# Side-chain choices in a minibinder for ribosomal protein uS8

The target is bacterial small ribosomal subunit protein uS8: MTSDLIADMLTRLRNAARAGHESTEVRINNTCEKILNILKTEGFIEGFVVYKSESTRMAKVEMRYHLSQPAFSAIERVSKPGRRIYLPWKEIRPTRNNMGLSIFSTPKGVLSEKEAKFQHVGGEFLCRVY

The starting design is a helical minibinder of 92 residues: QDLLDLSPEARERLFFRTFGGEPEDEALERLLRYAQRGDTARAYRAFLAIAREYNGLRSEAKLRPYEGRLEFMFERFVRDAREFLREQRAAQ

Predicted complex (target, then binder):
Amino acid sequence: MTSDLIADMLTRLRNAARAGHESTEVRINNTCEKILNILKTEGFIEGFVVYKSESTRMAKVEMRYHLSQPAFSAIERVSKPGRRIYLPWKEIRPTRNNMGLSIFSTPKGVLSEKEAKFQHVGGEFLCRVY
Amino acid sequence: QDLLDLSPEARERLFFRTFGGEPEDEALERLLRYAQRGDTARAYRAFLAIAREYNGLRSEAKLRPYEGRLEFMFERFVRDAREFLREQRAAQ
């Protein structure tokens, strides 16, 4: 049983990338959807389509590849329900020399590390992609 | 329609979104000029020069492992620059 939809989604994305699948289907909530939007905007996935299956909100995520390699080599859950991790904006550091992505839940929304730093807001460190 | 007409605020936002730092005016202007002219090859090389400097890398060869990522970031940079320009003109 999973009480962390974010962790479940990230695991499914990781597995799909490792397997070379064109798409994968994940159960989502609002935060998951916001994470998927950032992944799309940052080019780690091609896109996604939200739909309902038996009253469950789902997304079909279209995976992105470059020269037959997944657009990301790693995708990691950072803050977890059993151990939350918060950073002030001044402590946010670049991911993989600005080539990667870190995603935060902030008072101004779910933001990438660059956007969070630009807006001078800190928050909960949700996940990291590179 | 002219990317060089981007406001200082739009340039700062665009540059920070892409490179995580504050714009260096000369380098950014060169990049925008080539992009405006449709000289994609020179625009991309200008983009790589900025990416190299902001990551403290000694040569462009060090960017090679990030080729797919950098190509995406460049295409997004140009697209976002044109979107910001459209928004700027609509607000006038």
């Amino acid at each position: 049983m999973t009480s962390d939809l974010i962790a479940d989604m990230l695991t499914r994305l990781r597995n799909a990338a490792r397997a070379g699948h064109e798409s994968t289907e994940v159960r989502i909530n609002n935060t998951c959807e916001k994470i998927l939007n950032i992944l799309k905007t940052e080019g780690f996935i091609e896109g996604f389509v939200v739909y309902k299956s038996e009253s469950t909100r789902m997304a079909k995520v279209e995976m992105r590849y470059h020269l037959s390699q997944p657009a990301f080599s790693a995708i990691e859950r950072v803050s977890k329900p059993g151990r939350r991790i918060y950073l002030p904006w001044k402590e946010i550091r670049p991911t993989r020399n600005n080539m990667g992505l870190s995603i935060f839940s902030t008072p101004k929304g779910v933001l990438s590390e660059k956007e969070a730093k630009f807006q001078h807001v800190g928050g909960e460190f949700l996940c990291r992609v590179y | 329609q002219d990317l060089l007409d981007l406001s200082p605020e739009a340039r700062e936002r665009l540059f920070f979104r892409t490179f995580g730092g504050e714009p260096e005016d000369e380098a950014l202007e060169r990049l925008l000029r080539y992009a405006q002219r449709g000289d994609t090859a020179r625009a991309y090389r200008a983009f790589l020069a900025i990416a190299r400097e902001y990551n403290g890398l000694r040569s462009e060869a060090k960017l090679r492992p990030y080729e797919g990522r950098l190509e995406f970031m460049f295409e997004r940079f140009v697209r976002d620059a044109r979107e910001f320009l459209r928004e700027q003109r609509a607000a006038q």

The site has three parts. A target helix bearing Lys114, Glu115, Lys117 and Phe118 faces binder helix 1. The target loop from Arg96 to Gly100 offers backbone groups and the hydrophobic side chain of Met99. The target stretch from Thr41 to Phe44, with Arg64 and His66 nearby, meets binder helix 5.

All structures and outcomes here are computed, with binding predicted from a model's score for the interface rather than measured. Each mutant is built on and compared with the parent, the best design so far.

## 1. Phe72→Asp

The Phe72→Asp mutant is expected to be a far weaker binder. In the parent, Phe72 of helix 5 rests against target Thr41, Glu42, Gly43 and Arg64; with aspartate, the binder cannot be placed reliably. Losing a broad ring and bringing a negative charge near Glu42 probably both hurt.

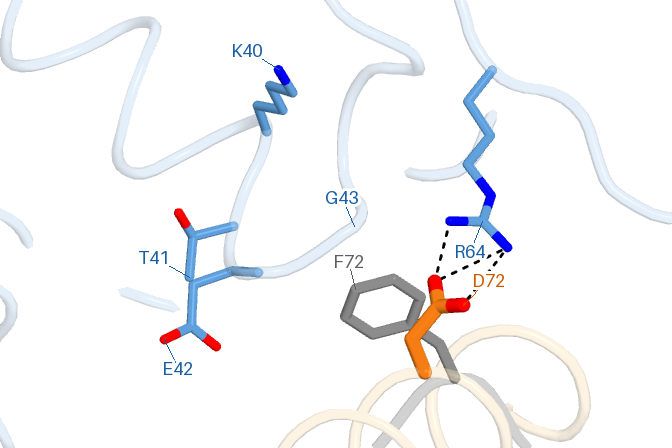
Phe72→Asp beside target Thr41, Glu42, Gly43 and Arg64, with the old side chain gray, the new one orange and target residues blue. Only one of the repeated predictions is pictured each time, with dashes for its possible hydrogen bonds; only those that persist from model to model count as bonds in the text.

## 2. Phe19→Val

Phe19→Val leaves predicted affinity about the same, so the parent stays. The helix 1 phenylalanine only grazes target Asn98 and Lys114, while valine makes a backbone hydrogen bond to Asn98. Binder Asn55 and Leu57 also gain contacts with that target loop, so additional contacts need not mean a better design.

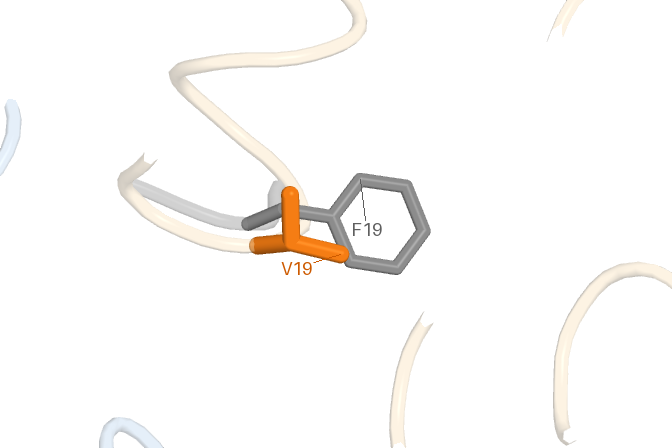
Phe19→Val, with no target residue close enough to draw.

## 3. Arg17→Leu

Arg17→Leu is expected to enhance affinity and is carried forward. Arginine, on helix 1, hardly reaches target Lys114, whereas leucine packs against Lys114 and Glu115. Charged side chains have hydrocarbon stems, and leucine plausibly covers these while removing a positive charge near the lysine.

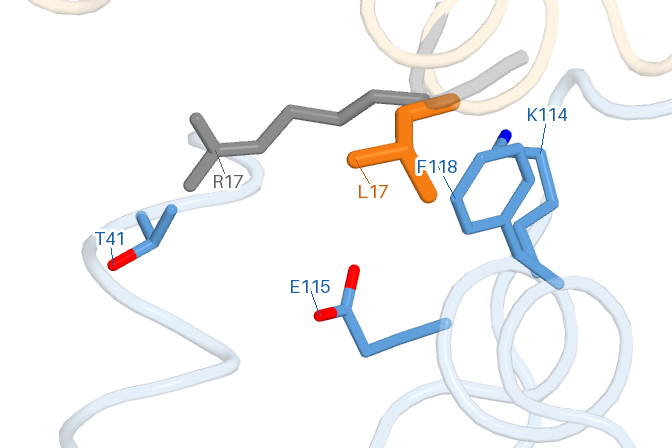
Arg17→Leu with target Thr41, Lys114, Glu115 and Phe118.

## 4. Asn55→Gly

The Asn55→Gly mutant is superior by the score and becomes the parent. Asn55, in helix 3, hydrogen-bonds to the backbone of target Asn97 and leans on Met99; glycine merely brushes Asn97 and Asn98. In exchange, binder Tyr54 gains a backbone hydrogen bond to Asn98, and binder Leu57 settles against Asn97. Removing the side chain may let its neighbours fit the loop better.

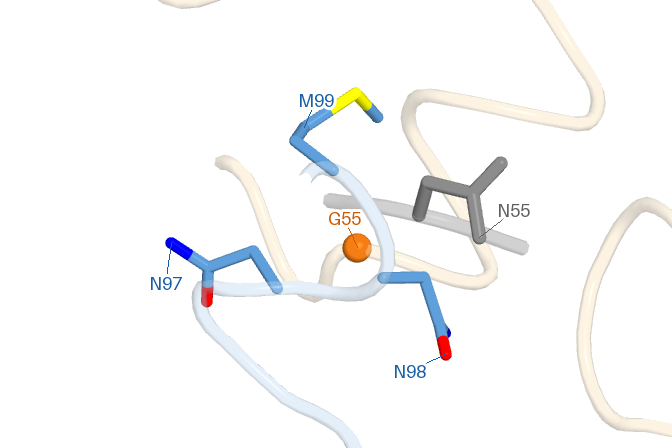
Asn55→Gly with target Asn97, Asn98 and Met99.

## 5. Phe16→Tyr + Gly55→Asn

Together, Phe16→Tyr + Gly55→Asn are expected to reduce affinity. Either ring at position 16 of helix 1 contacts target Lys114, Lys117 and Phe118. Asn55 recovers its old contacts, but those just gained by binder Tyr54 and Leu57 disappear, and new ones to target Lys114 and Met99 do not compensate. The reversal at 55 could explain the result, leaving tyrosine's effect unknown.

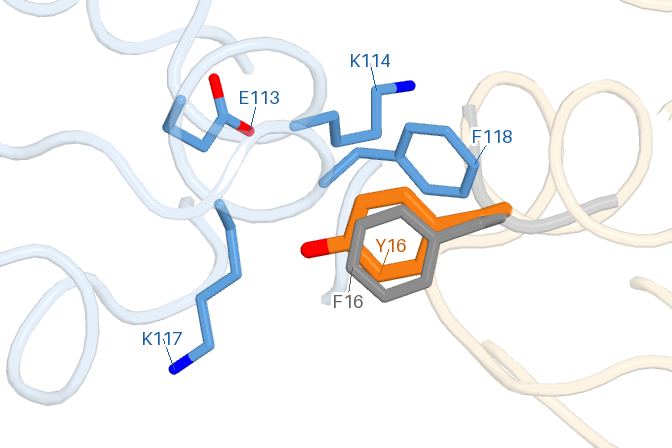
Phe16→Tyr with target Glu113, Lys114, Lys117 and Phe118.

## 6. Arg69→His

Arg69→His is far inferior by the score. From helix 5, arginine forms a salt bridge with target Glu42, hydrogen-bonds to the backbones of Glu42 and Met99, and lies against Phe44. Histidine still engages Phe44 and Met99 but loses both links to Glu42, presumably because it is shorter and mostly uncharged.

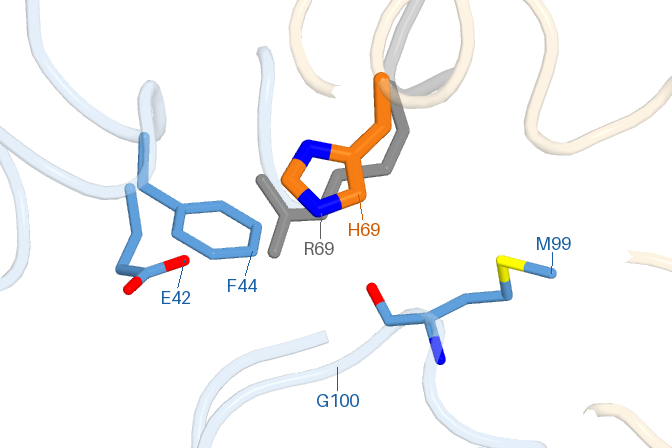
Arg69→His with target Glu42, Phe44, Met99 and Gly100.

## 7. Thr18→Leu + Gln36→Asn

With Thr18→Leu + Gln36→Asn, the design is expected to be a weaker binder. Position 18 in helix 1 only skims target Lys114, and as leucine also Asn98. Position 36 in helix 2 has no lasting target contact either way. Binder Met73 gains packing against target Met99, so the contacts explain neither the decline nor which mutation causes it.

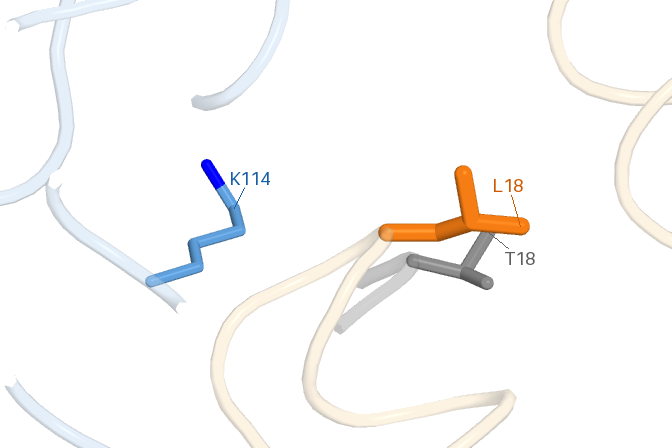
Thr18→Leu with target Lys114.

## 8. Glu67→Gln

Glu67→Gln is inferior by the score. The helix 5 glutamate lightly touches target His66 and Leu67, and glutamine only His66, while binder Met73 again meets target Met99. The mutation removes a charge with little change in shape, but these marginal contacts offer no clear explanation.

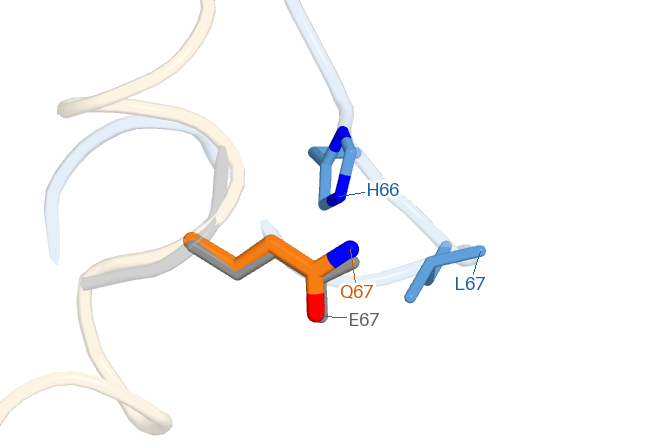
Glu67→Gln with target His66 and Leu67.

## 9. Phe84→Leu

The Phe84→Leu mutant is expected to be a stronger binder and is the new parent. Neither residue at this helix 5 position makes sustained contact with the target. Any benefit is presumably indirect, perhaps through the binder's own packing.

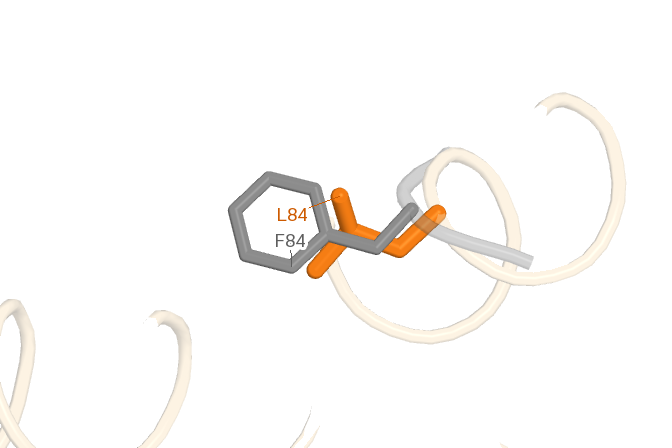
Phe84→Leu, with no target residue near enough to show.

## 10. Tyr66→Phe + Glu67→Ser

Tyr66→Phe + Glu67→Ser is expected to enhance affinity, and both mutations are kept. In a binder loop, Tyr66 packs only against target Met99, whereas phenylalanine also reaches Arg96 and Asn97. Ser67 just grazes target His66. Shedding the hydroxyl may let the ring lie closer to the target loop, but neither mutation is tested alone. Binder Met73 also gains contact with Met99, as it does in several inferior mutants.

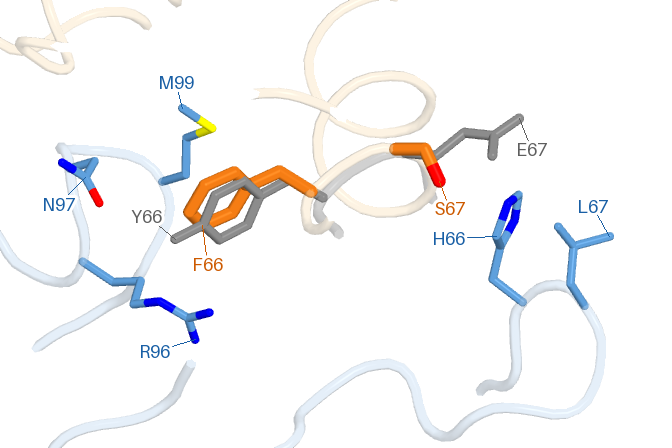
Tyr66→Phe + Glu67→Ser with target His66, Leu67, Arg96, Asn97 and Met99.

## 11. Arg13→Tyr

Arg13→Tyr is expected to reduce affinity sharply. Arg13 of helix 1 forms a salt bridge with target Glu115 and rests on Phe118. Tyrosine keeps the packing but offers Glu115 only a neutral hydrogen bond, and binder Gly55 loses a backbone hydrogen bond to target Asn97. The charge pairing appears to matter.

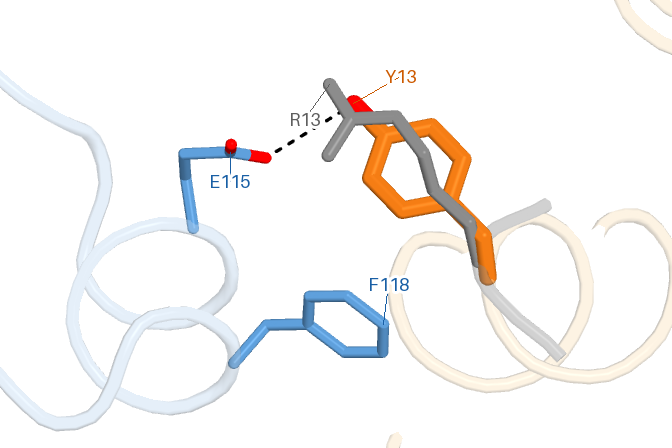
Arg13→Tyr with target Glu115 and Phe118.

## 12. Gly68→Asp

By the score, Gly68→Asp is about level with the parent, and it is not adopted. Glycine in helix 5 scarcely meets target His66, while aspartate packs against it and forms a hydrogen bond. Binder Phe72, however, loses contact with target Arg64, which may cancel the gain.

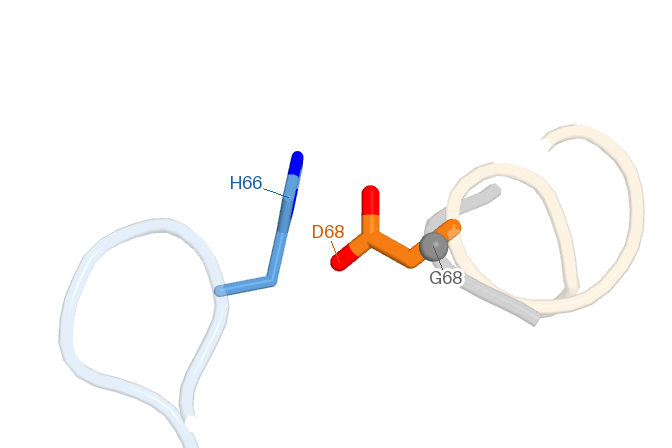
Gly68→Asp with target His66.

## 13. Leu70→Phe

A much weaker binder is expected from Leu70→Phe. Both side chains contact target Met99 from helix 5, but in the mutant, binder Gly55 and Leu57 lose their links to target Asn97, and binder Phe66 leaves target Arg96. The bulkier ring probably disturbs the fit around the whole loop.

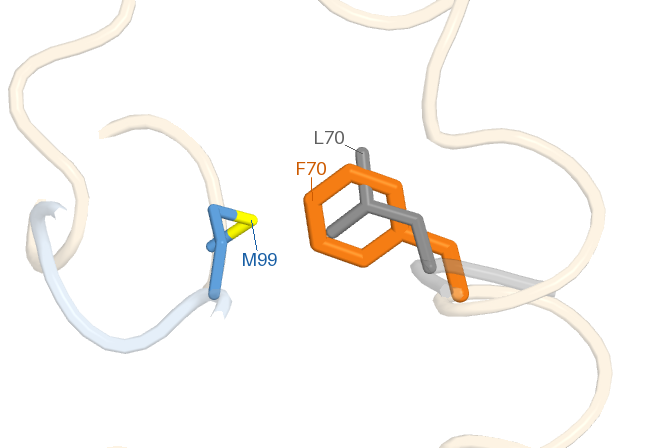
Leu70→Phe with target Met99.

## 14. Arg69→Phe

Arg69→Phe is expected to reduce affinity greatly. Arginine ties together target Glu42, Phe44 and Met99, and the mutant yields no dependable bound structure. Phenylalanine's side chain has neither charge nor hydrogen-bond donors. As with histidine, a ring seems unable to replace arginine's long, charged reach.

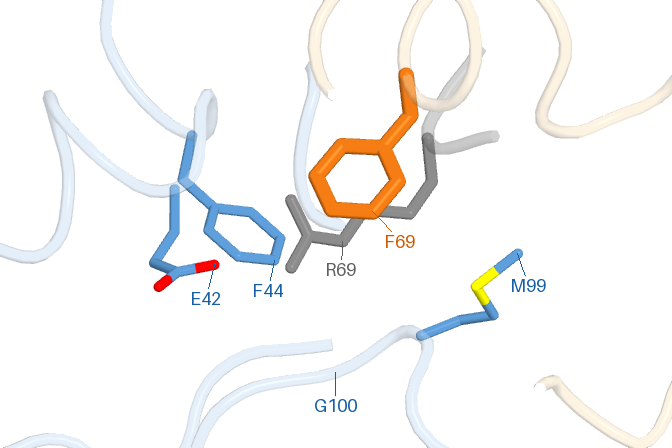
Arg69→Phe with target Glu42, Phe44, Met99 and Gly100.

## 15. Glu12→Val

By the score, Glu12→Val is far inferior. Glu12 of helix 1 lies against target Phe118, while valine makes no stable contact. Binder Leu17 picks up Phe118, but binder Phe16 and Phe66 lose target Lys114 and Arg96, respectively. Valine is short and less suited to helices, so it may alter how helix 1 sits.

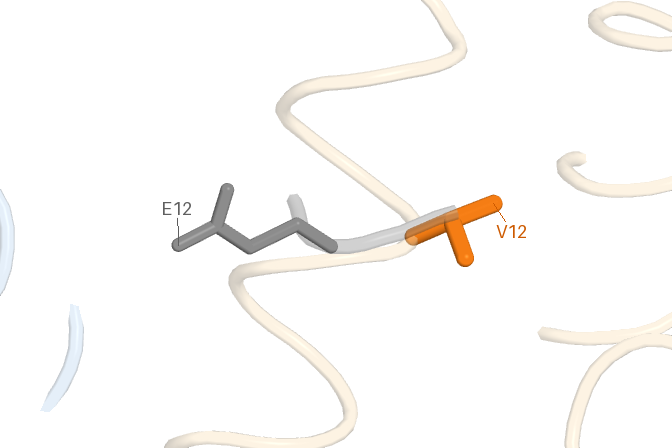
Glu12→Val, with the old binder laid onto the new pose and no target residue close enough to draw.

## 16. Thr18→Gln

The Thr18→Gln mutant is expected to be a far weaker binder. Threonine only brushes target Asn98 and Lys114, and glutamine only Lys114. Although binder Leu17 gains target Phe118, binder Glu12, Phe16 and Phe66 lose their packing on target Phe118, Lys114 and Arg96, respectively. A larger residue here may shift helix 1, which would also fit the earlier leucine mutant.

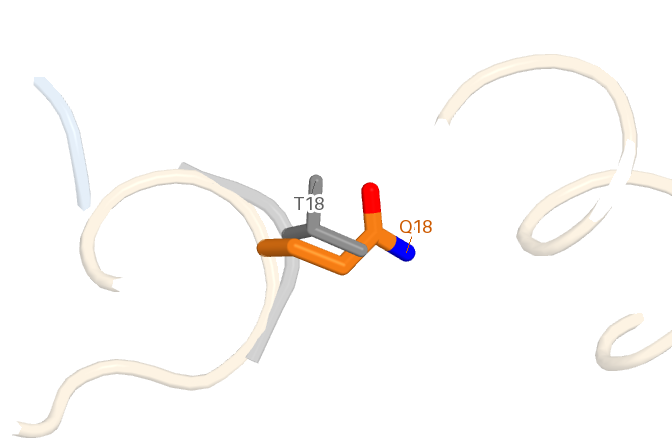
Thr18→Gln, with no target residue within drawing range.

## What the target wants

The best design carries Arg17→Leu + Asn55→Gly + Tyr66→Phe + Glu67→Ser + Phe84→Leu. Its interface is confidently modelled, and it is expected to be a far stronger binder than the start.

Its sequence is: QDLLDLSPEARERLFFLTFGGEPEDEALERLLRYAQRGDTARAYRAFLAIAREYGGLRSEAKLRPFSGRLEFMFERFVRDARELLREQRAAQ

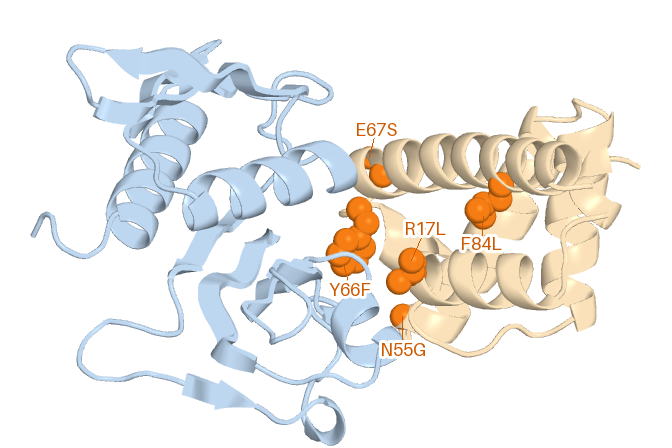
The final complex, with the target pale blue, the binder pale orange and side chains that differ from the start as orange spheres.

The predictions favor two binder arginines, each near an aromatic ring. On helix 1, Arg13 pairs with target Glu115, while Phe16, Leu17 and Glu12 cover the surrounding target helix. On helix 5, Arg69 pairs with target Glu42 and binds the target backbone, while Phe72 covers the adjacent surface. Binder Arg76 also pairs with Glu42, though it is never varied.

Around target Met99, the favored binder offers a close hydrophobic fit: leucine at 70, glycine at 55, and phenylalanine at 66 in combination with serine at 67. Away from the interface, leucine is preferred to phenylalanine at 84.

The predictions argue against rings in place of binder Arg13 or Arg69, aspartate at 72, valine at 12, and added bulk at 70 or 18. They favor side chains that let their neighbours keep their hold on the target.